Substitutions in a nanobody against an archaeal DNA methyltransferase repair protein

The target is methylated-DNA--protein-cysteine methyltransferase from Methanocaldococcus jannaschii: MIIQIEEYFIGMIFKGNQLVRNTIPLRREEIFNFMDGEVVSNPEDEHLKVAEIILKLYFAEIDDKKVRELISYKLEVPEFTKKVLDIVKDIEFGKTLTYGDIAKKLNTSPRAVGMALKRNPLPLIIPCHRVVAKNSLGGYSYGLDKKKFILERERLNMVSFKFNKVY

The starting binder is a 120-residue nanobody: DVQLVESGGGLVQAGGSLRLSCAASGFIPSDYNMYWGRQAPGKGREWVSGISDPGSMKAYASSVKGRFTISRDNAKNTLYLQMNNLKPEDTALYYCARLDLNPYIDSLYWGQGTQVTVSS

Predicted structure:
């Protein structure tokens, strides 16, 4: 299904009540390059809430760790990809790791890590955008401009989460 | 020497406006995101607003969105907070802060603060 919120289009695939695949928020001219489907005119409240959460993640207005507690999802990926994405979940908001950092932890190559990250079905919810090359952004399925935007917004907003932890 | 010096605080009636300034020195402005935080009496410090370099991205706490506007002037190395429609719950010591854009640096540098008191 595709849900529109303002100018943004968010693609989602559910199995039962569990999210199994999503896109990042995209413009109308972009969304159909990443997901087929009809734009739902009257989405159910549960689906609209998940789309709104994904939009908040894109603008770095909510912590991805909290989102993984709030929504029901299922990660259906090969075992190696799951190991890579489990490390990615631990990268703090506003921070990064390199492909090499993850490769070292898993006793594998940076290229194998990059291929696994390209298979992430739940971007933003599992923050693969936080994995970069040593001297560049690396790659991103939705384009480097979007990767840069997400990372810069997270770096800006990370202070709001630190203040909530100062107590 | 890095310094952040806040000014423009004071006593104002509810519904009024104030503009806070933060004069910064001793660092390159383009290497830092800048922030306003506040601490009300008997409460912890809370984030209010942030602005990126060169000011293309701004963020606000929900409690101030639509009322407060953050801006920066890198030529003057100065951060601003325009506060409109002030409420008694906005009463606090207001601090500016900076955060290095380098993702391996996690420390904030804070100013001394300027007091804002909003009477009902």
């Amino acid at each position: 299904m595709i849900i529109q919120i303002e100018e943004y289009f968010i693609g989602m695939i559910f199995k039962g009540n569990q999210l199994v695949r999503n896109t990042i928020p995209l413009r109308r001219e972009e969304i159909f390059n990443f997901m087929d489907g009809e734009v739902v005119s009257n989405p159910e409240d549960e689906h609209l809430k998940v789309a709104e959460i994904i939009l908040k993640l894109y603008f770095a207005e909510i912590d991805d760790k909290k989102v993984r507690e709030l929504i029901s999802y299922k990660l259906e990926v090969p075992e190696f990809t799951k190991k890579v994405l489990d490390i990615v979940k631990d990268i703090e908001f506003g921070k990064t790791l390199t492909y090499g950092d993850i490769a070292k932890k898993l006793n594998t190559s940076p290229r194998a890590v990059g291929m696994a990250l390209k298979r992430n079905p739940l971007p933003l919810i599992i923050p693969c955008h936080r994995v970069v090359a040593k001297n560049s952004l690396g790659g991103y399925s939705y384009g480097l401009d979007k990767k840069k935007f997400i990372l810069e917004r997270e770096r800006l907003n990370m202070v709001s989460f630190k203040f909530n932890k100062v107590y | 020497d890095v310094q952040l010096v806040e000014s423009g605080g004071g006593l104002v009636q509810a519904g009024g406006s104030l503009r806070l300034s933060c004069a910064a020195s001793g660092f390159i402005p383009s290497d830092y995101n800048m922030y306003w935080g506040r601490q009300a009496p008997g409460k912890g410090r809370e984030w209010v607003s942030g602005i990126s370099d060169p000011g293309s991205m701004k963020a606000y706490a929900s409690s101030v969105k639509g009322r407060f506007t953050i801006s920066r002037d890198n030529a003057k190395n100065t951060l601003y907070l325009q506060m409109n429609n002030l409420k008694p719950e906005d009463t606090a010591l207001y601090y500016c802060a900076r955060l290095d854009l380098n993702p391996y640096i996690d420390s904030l540098y804070w100013g001394q603060g300027t007091q804002v008191t909003v009477s009902s």

The target site combines a largely helical stretch, Lys148 to Tyr167, with the Gly94 to Thr98 loop and nearby Asp101. Both chains are numbered sequentially, without an antibody scheme. Every structure, gain and loss described here is a computational estimate, not a measurement.

1. Are Asp100Gln and Asp106Gln likely to strengthen binding? Result: No, they are predicted to weaken it greatly. In the starting CDR3 loop, the Asp100 backbone hydrogen-bonds to target Arg155, and Asp106 forms salt bridges with target Lys95 and Lys162. The variant has no reliable pose. Removing two negative charges beside a basic patch is a plausible cause. The start remains the best design so far.

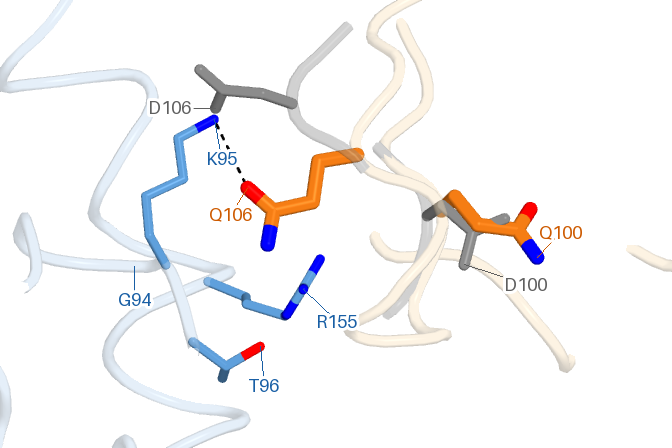
Asp100Gln and Asp106Gln near target Lys95 and Arg155, with the binders superimposed, old side chains gray, new ones orange and target residues blue. Throughout, dashed lines are the polar contacts of just the one model drawn; only those that persist from model to model count as bonds in the text.

2. Does the variant with Asp53Pro and Leu101Met show enhanced affinity over the start? Result: Yes, predicted affinity is enhanced. Binder position 53, in CDR2, makes no lasting target contact before or after, and position 101, in CDR3, only grazes target Arg155 either way. The contacts do not explain the gain. Both substitutions are carried forward.

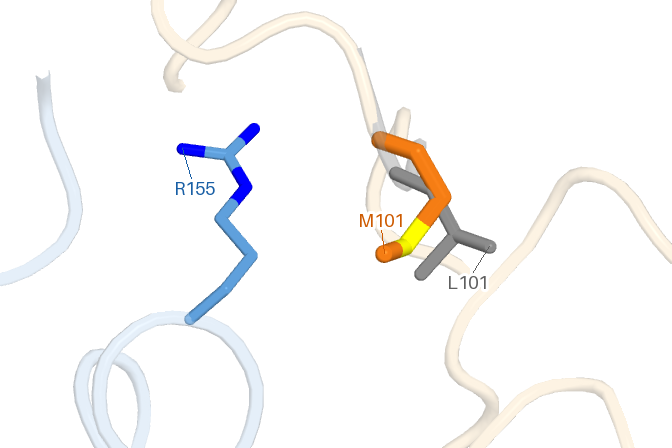
Leu101Met beside target Arg155.

3. Do Met57Leu and Ala59Met make this binder stickier? Result: Yes, it is modelled as stickier. In CDR2, Leu57 keeps methionine's packing against target Glu152 and Arg153 but loses Phe149. Where Ala59 hardly reached the target, Met59 rests on its Leu156 and Val159, and covering that hydrophobic pair may explain the gain. Binder Trp47 adds a hydrogen bond to the target Val159 backbone, and binder Asp106 a salt bridge to target Arg155, while binder Lys58 loses its bond to target Arg153. Both substitutions are kept.

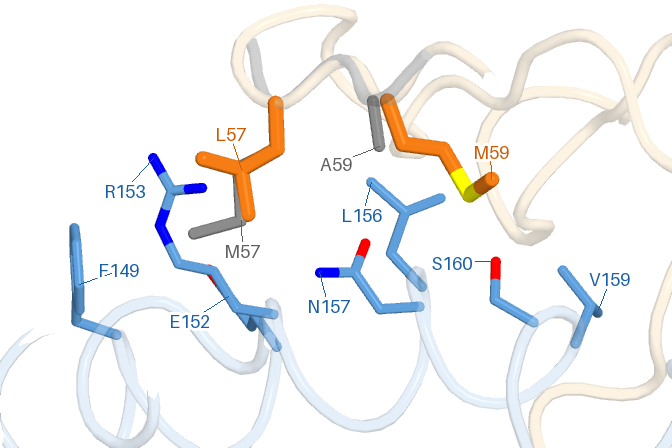
Met57Leu and Ala59Met with target Phe149, Glu152, Arg153, Leu156 and Val159.

4. What do Asn33Gln and Ile51Phe do to complex formation? Result: It is predicted to be strongly disfavoured. Asn33, in CDR1, packs against target Leu156, which Ile51, in CDR2, just brushes. The variant cannot be placed with confidence, so neither substitution can be singled out. Design 3 remains the best design so far.

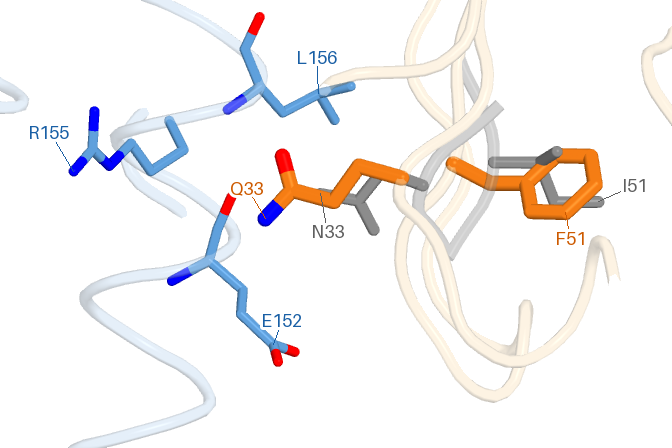
Asn33Gln and Ile51Phe on superimposed binders, with target Glu152, Arg155 and Leu156.

5. Are Asn33Tyr, Met59Ala, Asn102Gly and Tyr104Glu worth making? Result: Probably not; binding is predicted to fall sharply. The pose shifts, and binder Tyr33 reaches target Arg155 as well as Leu156, but binder Ala59 gives up target Val159. CDR3 loses the hydrogen bonds from Asn102 to target Arg155 and from Tyr104 to target Asp101, whose charge may repel the new glutamate. These losses probably outweigh the added packing, and the set is dropped.

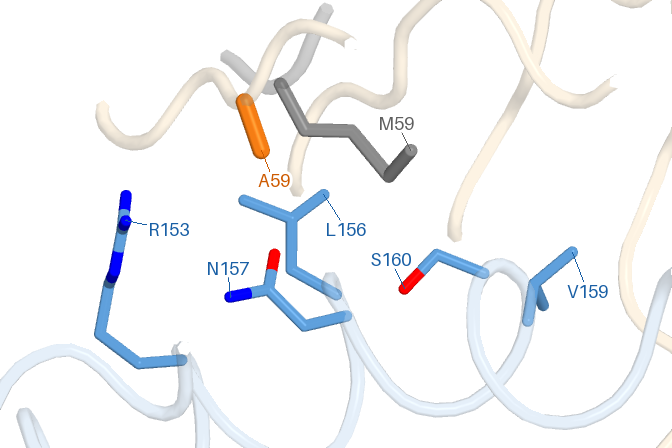
Met59Ala with target Arg153, Leu156, Asn157 and Val159.

6. How is binding affected by Asn33Tyr, Gly55Leu, Lys58Thr and Tyr104Glu? Result: Very negatively, by prediction. Beforehand, binder Asn33 lies against target Leu156, binder Lys58 skims it, and Gly55 in CDR2 has no steady partner. Replacing Tyr104 again removes a hydrogen-bond partner for target Asp101, but without a dependable pose the cause stays open. Design 3 stands.

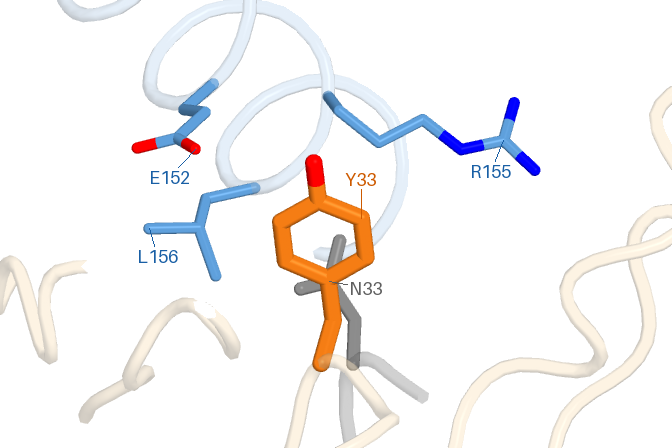
Asn33Tyr with target Glu152, Arg155 and Leu156.

7. Are Asn33Tyr and Pro54Ser likely to strengthen binding? Result: No, they are expected to weaken it considerably. Binder Asn33 contacts target Leu156, while Pro54, in CDR2, has no consistent contact. Replacing proline can loosen a loop, but the variant's placement is too uncertain to show whether that matters. The pair is set aside.

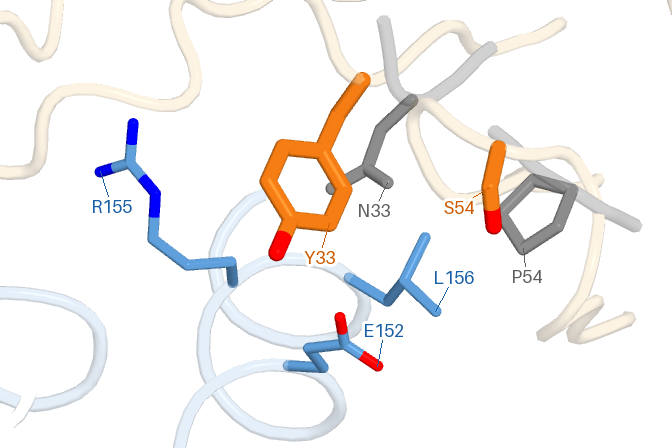
Asn33Tyr and Pro54Ser with target Glu152, Arg155 and Leu156.

8. Does the variant with Met101Asp and Asn102Tyr show enhanced affinity over the best design so far? Result: No, computed affinity is much diminished. In design 3, binder Met101 packs against target Arg155, and the binder's Asn102 backbone bonds to the same arginine. No trustworthy pose emerges afterwards. Although aspartate complements arginine in charge, the pair may disturb the CDR3 shape that holds it. Neither is kept.

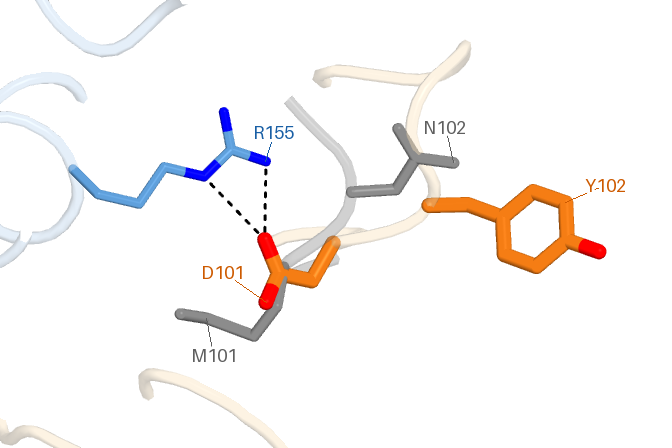
Met101Asp and Asn102Tyr with target Arg155.

9. Do Tyr35Trp, Ser52Met, Met59Leu and Pro103Glu make this binder stickier? Result: No, it is predicted to be far less sticky. Tyr35, in CDR1, bonds to the target Leu156 backbone and, like binder Met59, covers target Leu156 and Val159. The variant sits differently: its Trp35, Met52 and Leu59 gather on target Phe149, and Trp35 bonds to target Glu152. In CDR3, Glu103 loses proline's light touch on the target loop. The new contacts apparently do not replace the old grip, and design 3 stays.

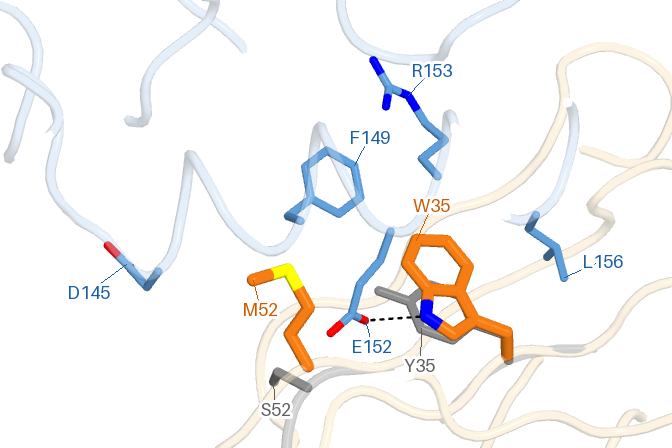
Tyr35Trp and Ser52Met on superimposed binders, with target Phe149, Glu152, Arg153 and Leu156.

10. What do Asn33Tyr and Lys58Thr do to complex formation? Result: It is predicted to be heavily disfavoured. Both original binder residues touch target Leu156, Lys58 only faintly, and the variant has no credible pose. Binder Tyr104 is intact here, so its replacement is not needed for a fall like that of design 6. The pair is dropped.

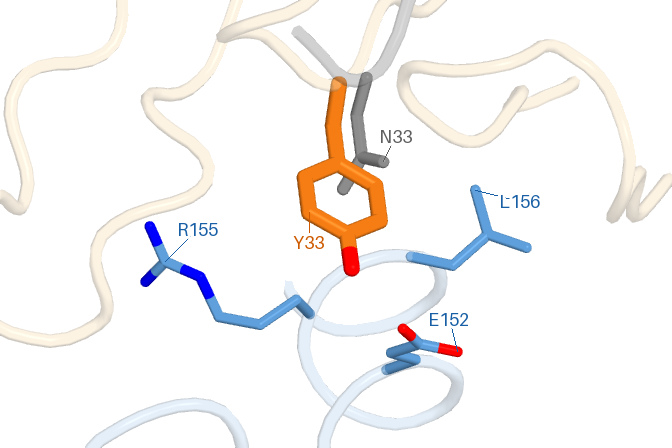
Asn33Tyr alongside target Glu152, Arg155 and Leu156.

11. Are Gly55Leu and Lys58Thr worth making? Result: Probably not; a steep drop in binding is predicted. These CDR2 positions have little target contact in design 3, and the variant's pose is unreliable, so contacts offer no explanation. Every design containing Lys58Thr fares poorly, though it is never tested alone. Design 3 is retained.

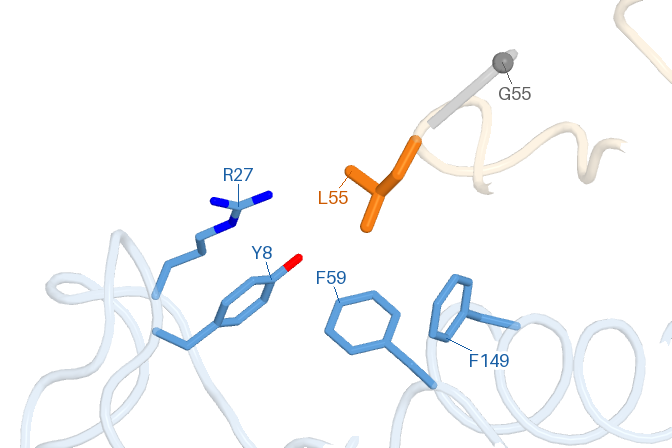
Gly55Leu on superimposed binders, with target Tyr8, Arg27, Phe59 and Phe149.

12. How is binding affected by Ile51Phe and Asp100Glu? Result: Negatively, with a large predicted loss. Binder Ile51 grazes target Leu156 and binder Asp100 bonds to target Arg155, but their replacements cannot be placed reliably. Charge is conserved, so the larger size of either side chain may be unsettling its loop. Neither is kept.

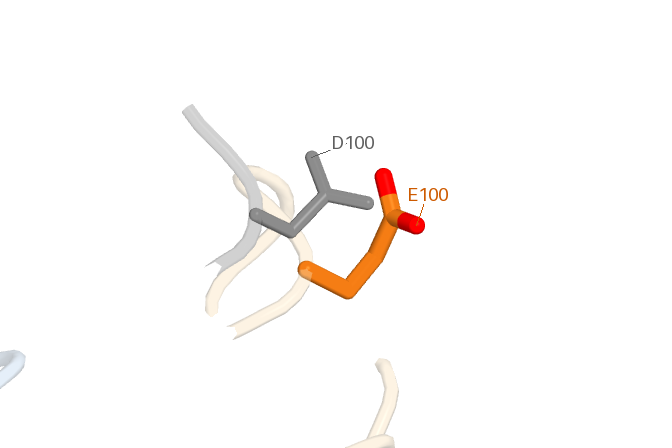
Asp100Glu on superimposed binders, with no target residue drawn.

13. Are Asp100Tyr and Pro103Asp likely to strengthen binding? Result: No, much weaker binding is predicted. In CDR3, Tyr100 preserves the backbone bond to target Arg155. Asp103 turns a glancing contact into packing against target Lys95 and hydrogen bonds to target Thr96. However, binder Asp106 loses its salt bridges to target Lys95 and Arg155, which may cost more than the new bonds return. Design 3 is still the best design so far.

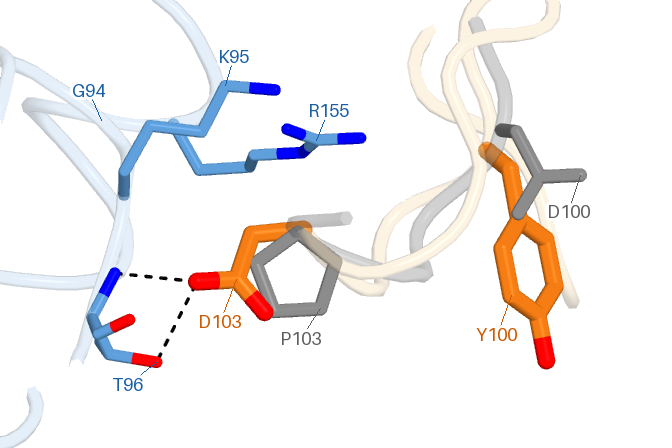
Asp100Tyr and Pro103Asp with target Gly94, Lys95, Thr96 and Arg155.

14. Does the variant with Asn33Tyr, Pro54Ser, Gly55Leu and Ser56Gly show enhanced affinity over the best design so far? Result: Yes, predicted affinity is greatly enhanced. Binder Tyr33 spans target Glu152 and Arg155 as well as Leu156. CDR2 positions 54 and 55, previously without steady contacts, now engage the helix: Ser54 hydrogen-bonds to target Lys148, and Leu55 lies against target Lys148, Phe149 and Glu152. Both backbones bond to target Glu152, as does binder Ser52. Binder Gly56 scarcely meets the target, but its flexibility may permit this loop shape. The other three substitutions appeared in losing designs, never all together, so the benefit seems to depend on the combination. All four are kept.

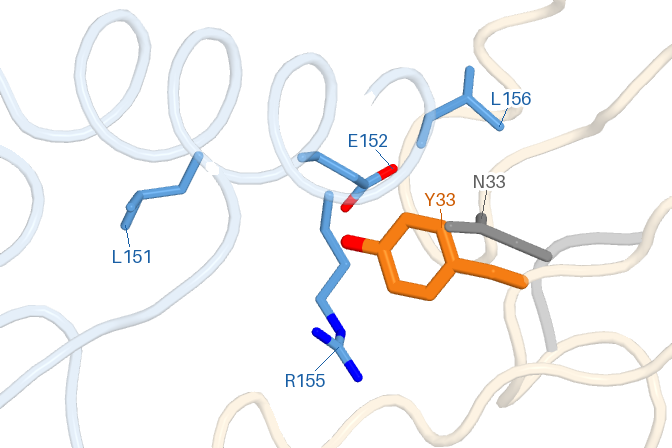
Asn33Tyr with target Leu151, Glu152, Arg155 and Leu156.

Design 14 is the best overall, with a confidently modelled interface and far better predicted binding than the start. It carries Asn33Tyr, Asp53Pro, Pro54Ser, Gly55Leu, Ser56Gly, Met57Leu, Ala59Met and Leu101Met.

Its sequence is: DVQLVESGGGLVQAGGSLRLSCAASGFIPSDYYMYWGRQAPGKGREWVSGISPSLGLKMYASSVKGRFTISRDNAKNTLYLQMNNLKPEDTALYYCARLDMNPYIDSLYWGQGTQVTVSS

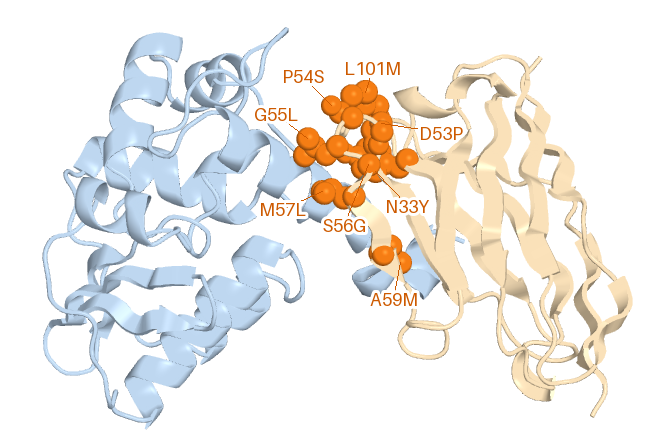
The final complex, with the target pale blue, the binder pale orange and side chains that differ from the start as orange spheres.

What does this target want from a binder? The predictions favour hydrophobic cover for target Leu156 and Val159, supplied by binder Tyr33, Tyr35 and Met59, with framework Trp47 extending it to target Phe163. Around target Lys148, Phe149 and Glu152, they favour a CDR2 with small hydrogen-bonding serines at 52 and 54, leucines at 55 and 57, and glycine at 56. In CDR3, they favour backbone bonds from positions 100, 102 and 105 to target Arg155, an acidic Asp106 pairing with target Lys95 and Arg155, and Tyr104 bonding to target Asp101.

They disfavour the tested combinations that replace binder Tyr35, Ile51, Lys58, Asp100, Asn102, Pro103, Tyr104 or Asp106, although no substitution is tested alone. The changes at binder positions 33, 54, 55 and 56 are best treated as a set, since every design with only part of it has much weaker predicted binding.